# An antibody against a Streptomyces PRC-barrel protein

The surface this antibody covered on its target, a PRC-barrel domain protein from Streptomyces, is a stretch of strands bordered by loops. It mixes nonpolar side chains with polar and charged ones.

Target sequence: MNRSEKPATTLSHGELPHPRGTLVRDTISERTGLLTGVLDERLKKSGNLVSRQAFMVPEGGGIEWDAPLDRVRPVEPGDTA

Starting antibody Fv: VH: EVQLVQSGAEVKKPGESLKISCKGSGYFLGYDFIGWVRQMPGKGLEWMGLIIIKFSYIEYSPSFQGQVTISADKSITTAYLQWSSLKASDTAMYYCARGKAPNPSGIGSWGQGTLVTVSS VL: DIVMTQTPLSSPVTLGQPASISCRSSQSLVSINGITSLSWLQQRPGQPPRLLIYEVSNRYSGVPDRFSGSGAGTDFTLKISRVEAEDVGVYYCMQGLQHSGTFGGGTKVEIK

Folding the sequences together gives this model.
Amino acid sequence: MNRSEKPATTLSHGELPHPRGTLVRDTISERTGLLTGVLDERLKKSGNLVSRQAFMVPEGGGIEWDAPLDRVRPVEPGDTA
Amino acid sequence: EVQLVQSGAEVKKPGESLKISCKGSGYFLGYDFIGWVRQMPGKGLEWMGLIIIKFSYIEYSPSFQGQVTISADKSITTAYLQWSSLKASDTAMYYCARGKAPNPSGIGSWGQGTLVTVSS
Amino acid sequence: DIVMTQTPLSSPVTLGQPASISCRSSQSLVSINGITSLSWLQQRPGQPPRLLIYEVSNRYSGVPDRFSGSGAGTDFTLKISRVEAEDVGVYYCMQGLQHSGTFGGGTKVEIK
């Protein structure tokens, strides 16, 4: 039997839970950044969600980074940087 | 800035295998993709597919599904395009390009191209 | 799948005069978040493509301001306000919303 890839998936732009540019924090790494997008991965056949990744840029510029969407929360006005 | 350096030109016969490479420098971002683009002599650009190296996520254009294999070596930030059995119709220039997920409209880096010539 | 249609196929232009290139998509290119994933590429003779415009109207770094993009939904335009000799080449629109049907057929700009 030929080796097969993982079940086929597609990537698409996911819904932003906050406006693009919202300052957010990854609640595990404590890293902060400006939210730029969401990437959804879904199974082609069923449409079932496999993963959702949030994408951020550092406030002062620099390399984009990502975290699981469910770990990302807006930085509230009382929070310190 | 990120640069993409592709392997050199290839002259092949029908039925031979081939693997060409695209090495990125100055980055390793799991959400970036490396896309492959074909340009047949005198023709336009055709999207072949992409890989997001961090997730080992590979997506093929329908026209190219089953015709080529896209892969990567994460440890050296290199993507590959591979044929198991070349055809004369595979004669073309092949470009790699880096885009940023989730929006590929940020494709600002292109490799120099790899000319593949397949003739008897 | 999305089909990208470019017109004209060839645009011969007198040096210093404007050029206008049209791109139409078979579906809206607006994502769920209101972002329109439409780009313009330039390919000079013998060179790889390069990015000119992203997200409809944003010039990429180093792109002269004589290049401008506009449009919405399914209809998009690239304009070159004053064509220079270095602008000779083929221009492609590109959609980034789906994995297939990515490029338009190209428009050759040449000096007449």

All structures and binding outcomes here were computed, and none was measured. Numbering is sequential along each chain, and antibody residues are marked heavy or light.

## The strand face and its borders

The first variant combined heavy P102L in CDR-H3 with light S31D in CDR-L1. The starting design could not be placed reliably on the target, so the old residues' contacts were unknown. Predicted affinity increased, and this became the running best. Heavy L102 lay against target G37, L39 and F55, while light D31 found no consistent partner. Leucine plausibly suited that nonpolar patch, although the two substitutions were not tested separately.

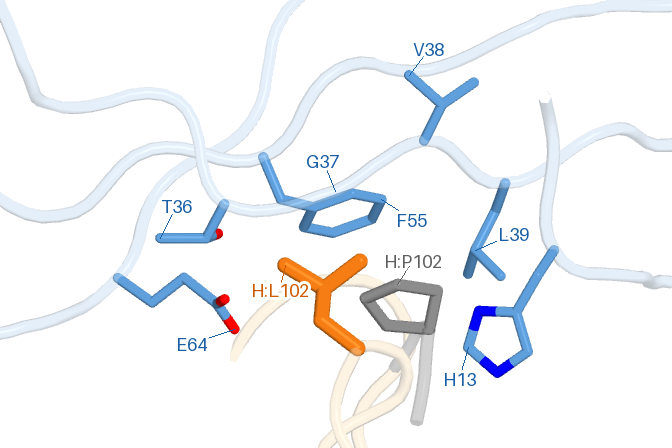
Heavy P102L near target G37, L39 and F55, with the old side chain gray, the new one orange and target residues blue. Throughout, dashed lines are the polar contacts of just the one model drawn; a bond that most other predictions lack is treated as absent in the text.

Next, heavy L102N replaced that leucine, and light H99N changed a CDR-L3 residue with no regular contact. The modelled interaction was about as strong, and the running best stood. Heavy N102 still met target L39 and F55 and hydrogen-bonded to T36 and E64, while heavy Y31 gained contact with target E64 and W65. Polar bonds may have offset the loss of nonpolar surface.

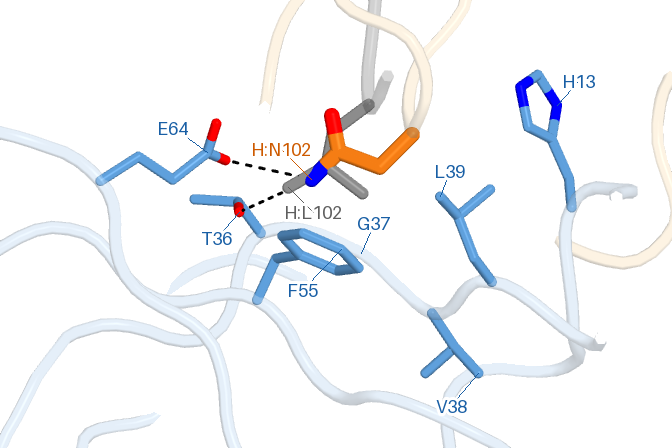
Heavy L102N among target T36, L39, F55 and E64.

Heavy Y57K came with light I32L. The CDR-H2 tyrosine had rested on target T10 and L11, hydrogen-bonding to the L11 backbone, and the isoleucine had touched target E15. Predicted affinity decreased. No dependable pose emerged, so it is only an inference that flexible, charged lysine was a poor replacement for the ring.

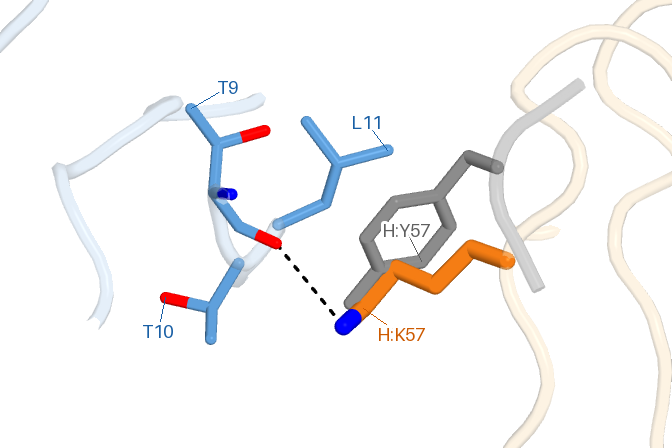
Heavy Y57K beside target T9, T10 and L11.

In heavy L29K/K100R, the leucine had leaned on target I63 and the lysine had grazed target E64. The modelled interaction got weaker. Both new residues met target E64, the arginine through a salt bridge. An exposed ion pair competes with water and may not have repaid the lost nonpolar contact.

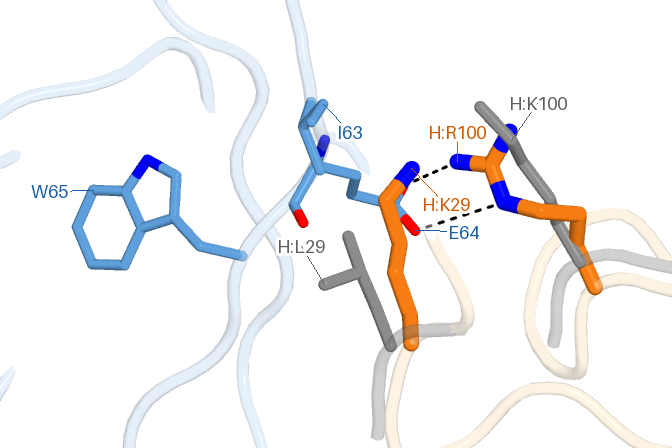
Heavy L29K/K100R with target I63, E64 and W65.

## Around CDR-L1 and the target loop

Heavy I52Y and light I35W enlarged two isoleucines, the first of which had brushed target L11 while the second lay against target R20. Computed affinity fell. The tyrosine packed against target L11, the tryptophan covered target L16 and R20, and heavy Y31 reached target W65. These added contacts did not explain the decline.

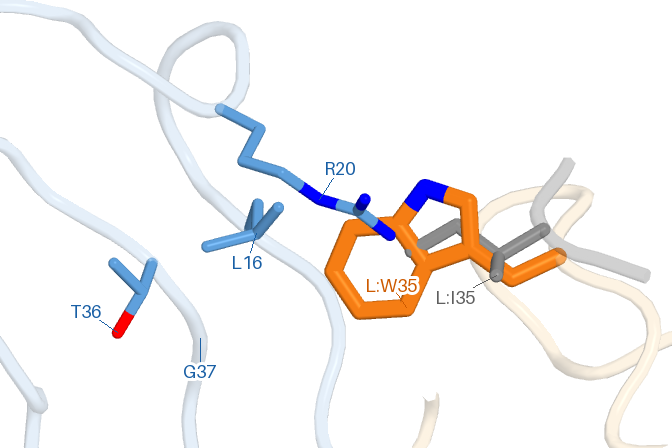
Light I35W near target L16 and R20.

Heavy L29S with light I35F altered the residues touching target I63 and R20, respectively. Predicted affinity held about level, and neither was kept. The serine only skimmed target E64, whereas the phenylalanine spanned target L16 and R20. A loss at one site may have cancelled a gain at the other.

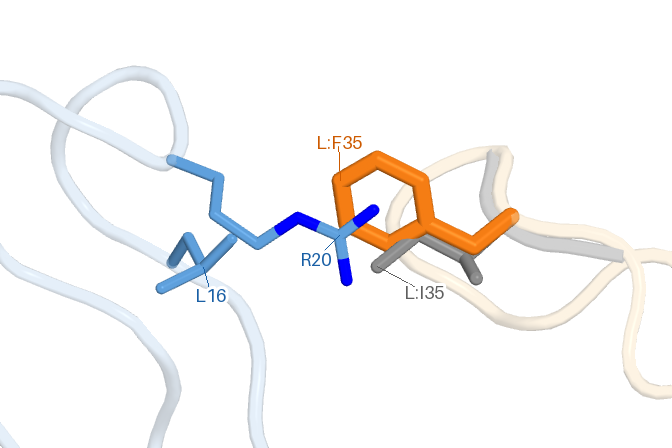
Light I35F beside target L16 and R20.

Light I35F/S37Y again replaced the isoleucine on target R20, along with a serine that had no lasting contact. The modelled interaction got much stronger, making this the running best. Light F35 covered target L16 and R20, and light Y37 packed against target H13. That histidine also gained contact with light D31 and a hydrogen bond with the light L97 backbone. Given the previous result, the tyrosine's longer reach probably mattered, though it was never added alone.

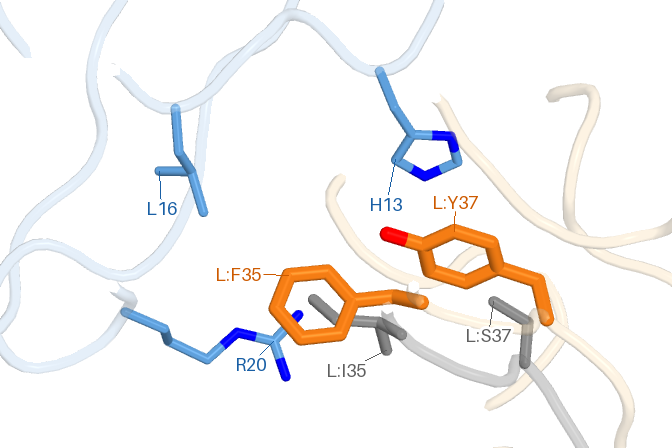
Light I35F/S37Y with target H13, L16 and R20.

Heavy E59H changed a glutamate at the fringe of target T10, and light Y37L replaced the ring on target H13. Predicted affinity decreased sharply. Heavy H59 had no stable partner, and light L37 hardly reached target H13, which also lost light D31 and L97. Heavy L102 lost a contact with target T36 too. Leucine was perhaps too short to support the cluster around the histidine.

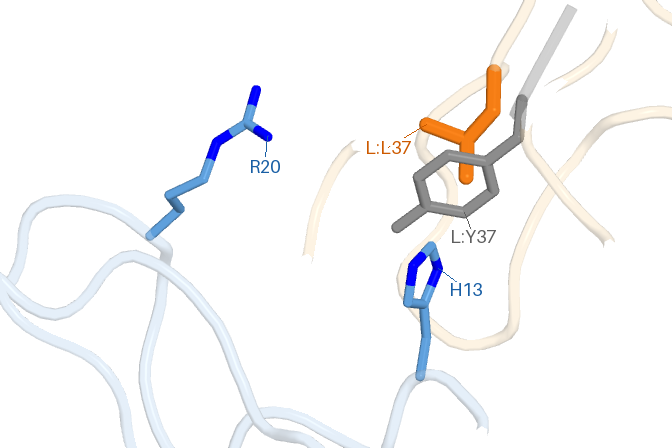
Light Y37L near target H13 and R20.

Heavy L102V was paired with light N33F. The leucine had covered target T36, G37, L39 and F55, with its backbone bonded to H13. The asparagine had touched target E15 and L16 and hydrogen-bonded to the G14 and L16 backbone. The modelled interaction became far weaker, and the pose was uncertain. Phenylalanine cannot make those side-chain hydrogen bonds, and valine has less reach than leucine, so either could have been responsible.

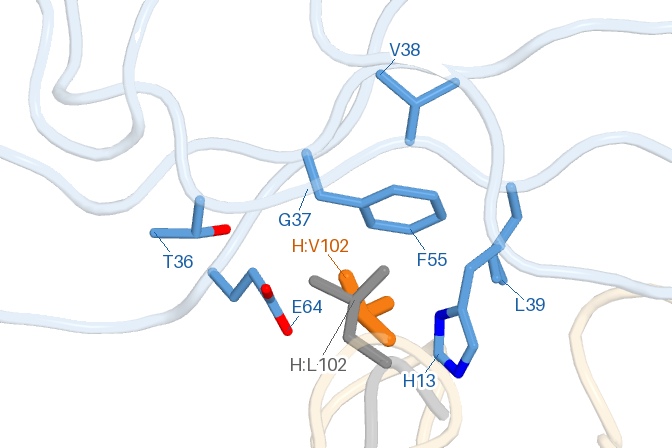
Heavy L102V among target T36, G37, L39 and F55.

Light Y37S/E55Q removed the ring on target H13 and the CDR-L2 charge that formed a salt bridge with target R20. A large drop in predicted affinity followed. Neither new residue held a contact, light D31 left target H13, and heavy L102 slipped off target T36 and G37. The two replaced residues may have helped seat the wider interface.

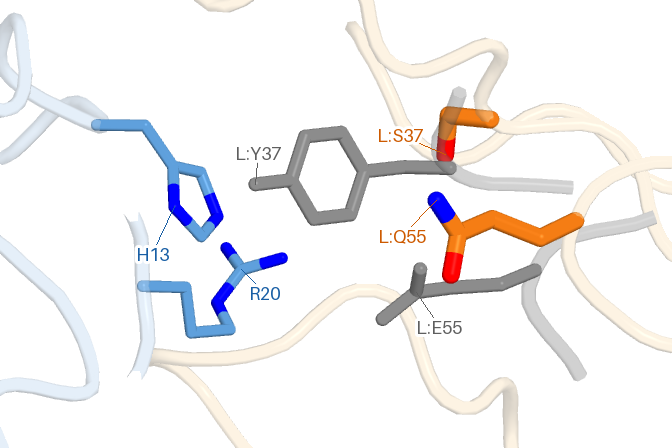
Light Y37S/E55Q with target H13 and R20.

## The heavy-chain loops and their light-chain neighbours

Heavy G30P/Y31H changed adjacent CDR-H1 residues. The glycine had no persistent contact, while the tyrosine lay against target F55 and D66 and hydrogen-bonded to D66. Predicted affinity increased, and the pair joined the running best. Histidine kept those contacts and added a hydrogen bond to the target E64 backbone. Proline found no partner but may have stiffened the loop, so the credit could belong to either.

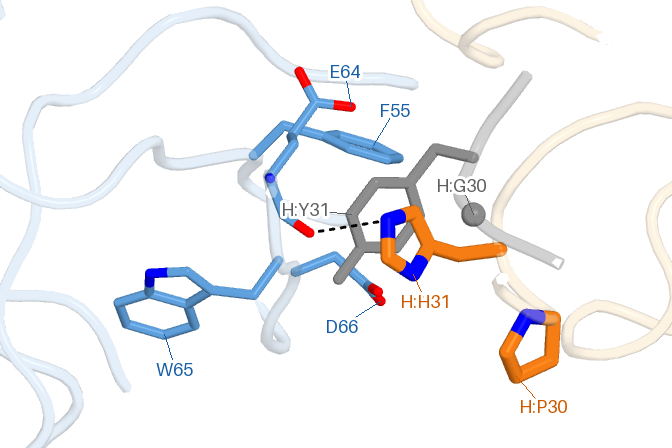
Heavy G30P/Y31H near target F55, E64, W65 and D66.

Heavy S56Y replaced a serine whose backbone bonded to target K6, and light F35E replaced the ring over target L16 and R20. The modelled interaction weakened. The tyrosine made no regular contact, the glutamate formed a salt bridge with target R20, and CDR-H1 contacts shifted around target I63 and E64. Charge pairing apparently did not make up for the lost packing and hydrogen bond.

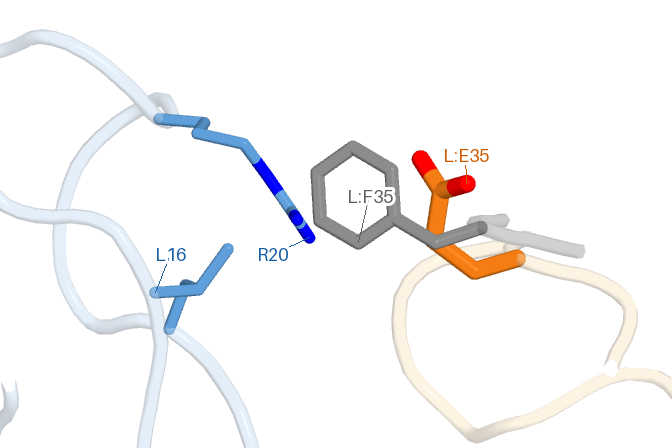
Light F35E beside target L16 and R20.

Heavy Y57R with light N33E changed two residues that bonded to the target backbone, the first at L11 and the second at G14 and L16. Computed affinity fell steeply, with no trustworthy pose to inspect. Charged groups are costly to strip of water and may have suited these close contacts poorly.

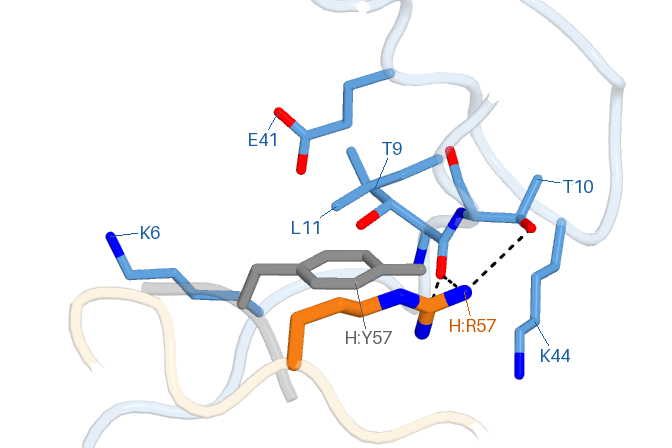
Heavy Y57R near target K6, T10, L11 and E41.

Heavy L102I and light F35D altered the leucine on the target's strand face and the ring over target L16 and R20. Predicted affinity went down. Isoleucine retained target L39 and F55 but lost T36, G37 and the bond to H13, possibly because it branches closer to the backbone. Aspartate paired with target R20 while light E55 lost its own bridge, so one ion pair merely replaced another.

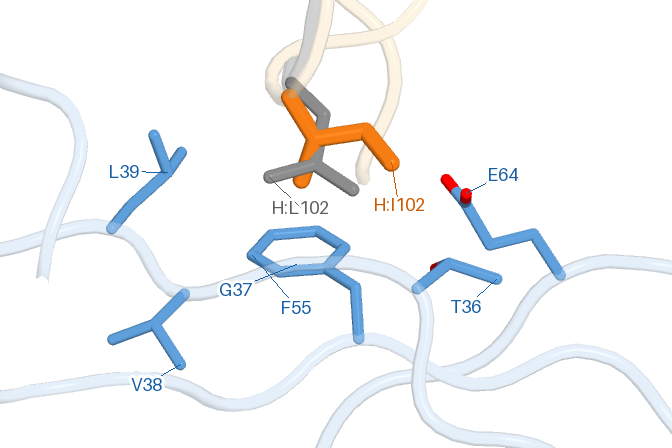
Heavy L102I among target T36, G37, L39 and F55.

Heavy H31Y and light H99N exchanged two histidines. The first had bonded to target D66 and the E64 backbone, and the second by now rested on target L11. The modelled interaction got much weaker. Tyrosine touched target L39, F55 and D66 without either hydrogen bond, and heavy K54 lost its salt bridge to target D66. Asparagine bonded to the target L11 backbone, which seemingly did not cover those losses.

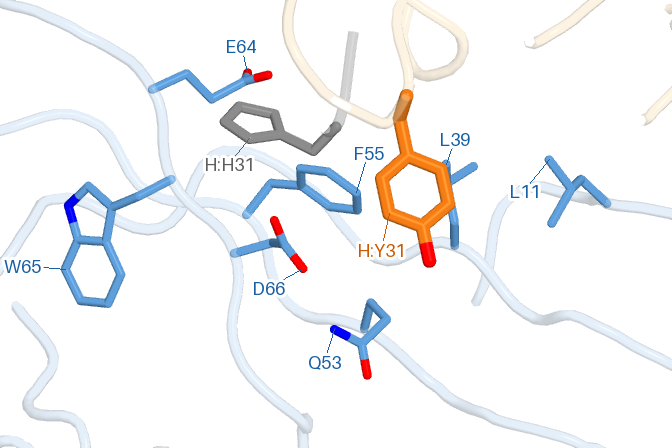
Heavy H31Y with target L39, F55, E64 and D66.

Light Y37L/H99N replaced the rings lying on target H13 and L11. Predicted affinity decreased greatly. Asparagine again bonded to the target L11 backbone, but leucine scarcely met target H13, and heavy H31 lost its bonds to target E64 and D66. Every variant that removed light Y37 had thus fared much worse, suggesting that the ring mattered, though each carried a second substitution.

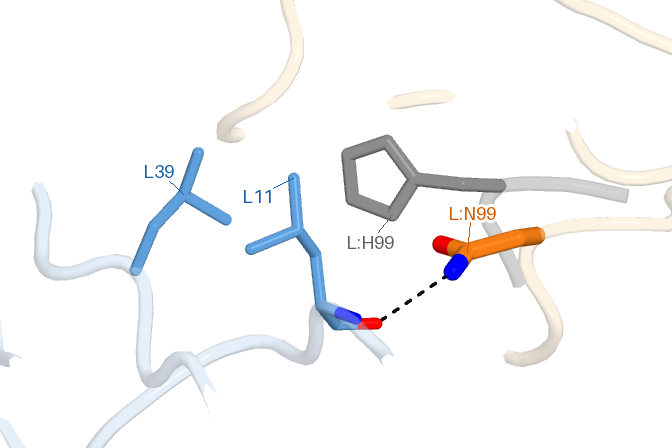
Light H99N near target L11 and L39.

Heavy Y27L/Y57L swapped the tyrosine on target I63 and the one on target T10 and L11. Modelled strength was essentially unchanged, and the running best stayed. Heavy L27 lost its contact, while heavy L57 kept the packing without the backbone hydrogen bond, and heavy E59 gained a bond to target T10. Uncharged packing may therefore matter more at heavy 57 than the hydroxyl does.

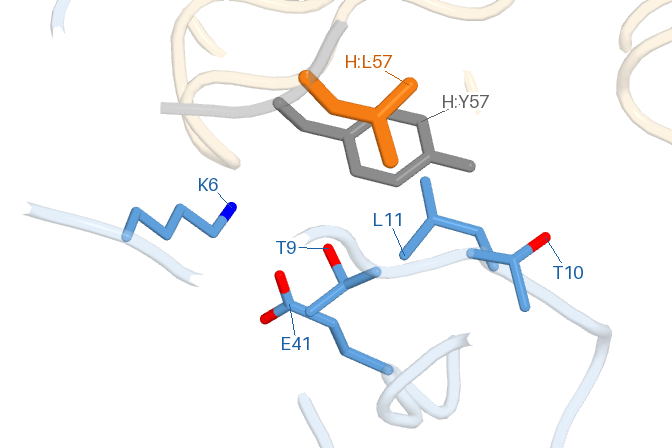
Heavy Y57L beside target T9, T10 and L11.

## The interface as a whole

The best design overall carried heavy G30P/Y31H/P102L and light S31D/I35F/S37Y. Its predicted affinity was far above that of the start, and its modelled pose was well defined.

Final sequence: VH: EVQLVQSGAEVKKPGESLKISCKGSGYFLPHDFIGWVRQMPGKGLEWMGLIIIKFSYIEYSPSFQGQVTISADKSITTAYLQWSSLKASDTAMYYCARGKALNPSGIGSWGQGTLVTVSS VL: DIVMTQTPLSSPVTLGQPASISCRSSQSLVDINGFTYLSWLQQRPGQPPRLLIYEVSNRYSGVPDRFSGSGAGTDFTLKISRVEAEDVGVYYCMQGLQHSGTFGGGTKVEIK

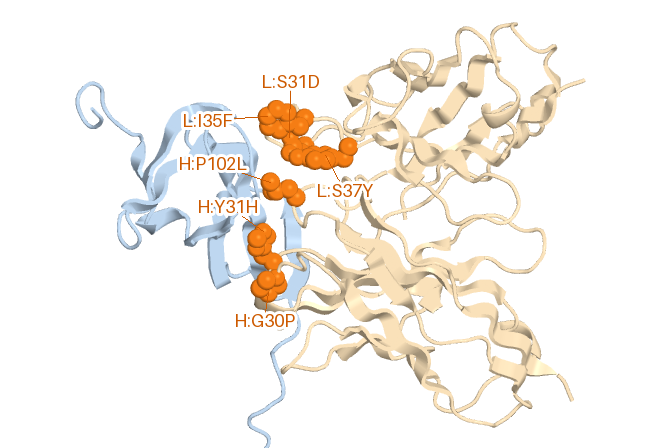
The final complex, with the target pale blue, the antibody pale orange and side chains that differ from the start as orange spheres.

On the target's strand face, the predictions favor leucine at heavy 102 against target G37, L39 and F55. Similarly shaped asparagine was tolerated, while variants with valine or isoleucine lost ground. Heavy 57 appears to need an uncharged side chain that can lie on target T10 and L11. Near target E64 and D66, the favored arrangement is a hydrogen-bonding histidine at heavy 31, preceded by proline.

Along the target loop, the predictions favor tyrosine at light 37 against target H13, asparagine at light 33 for the target backbone, and phenylalanine at light 35 across target L16 and R20, with light E55 supplying the counter-charge.

Because the substitutions came in pairs, these preferences remain inferences. Together they argue against trading packing for a salt bridge, placing a positive charge at heavy 57, shrinking light 37, or assuming that a larger ring will help just because it touches more.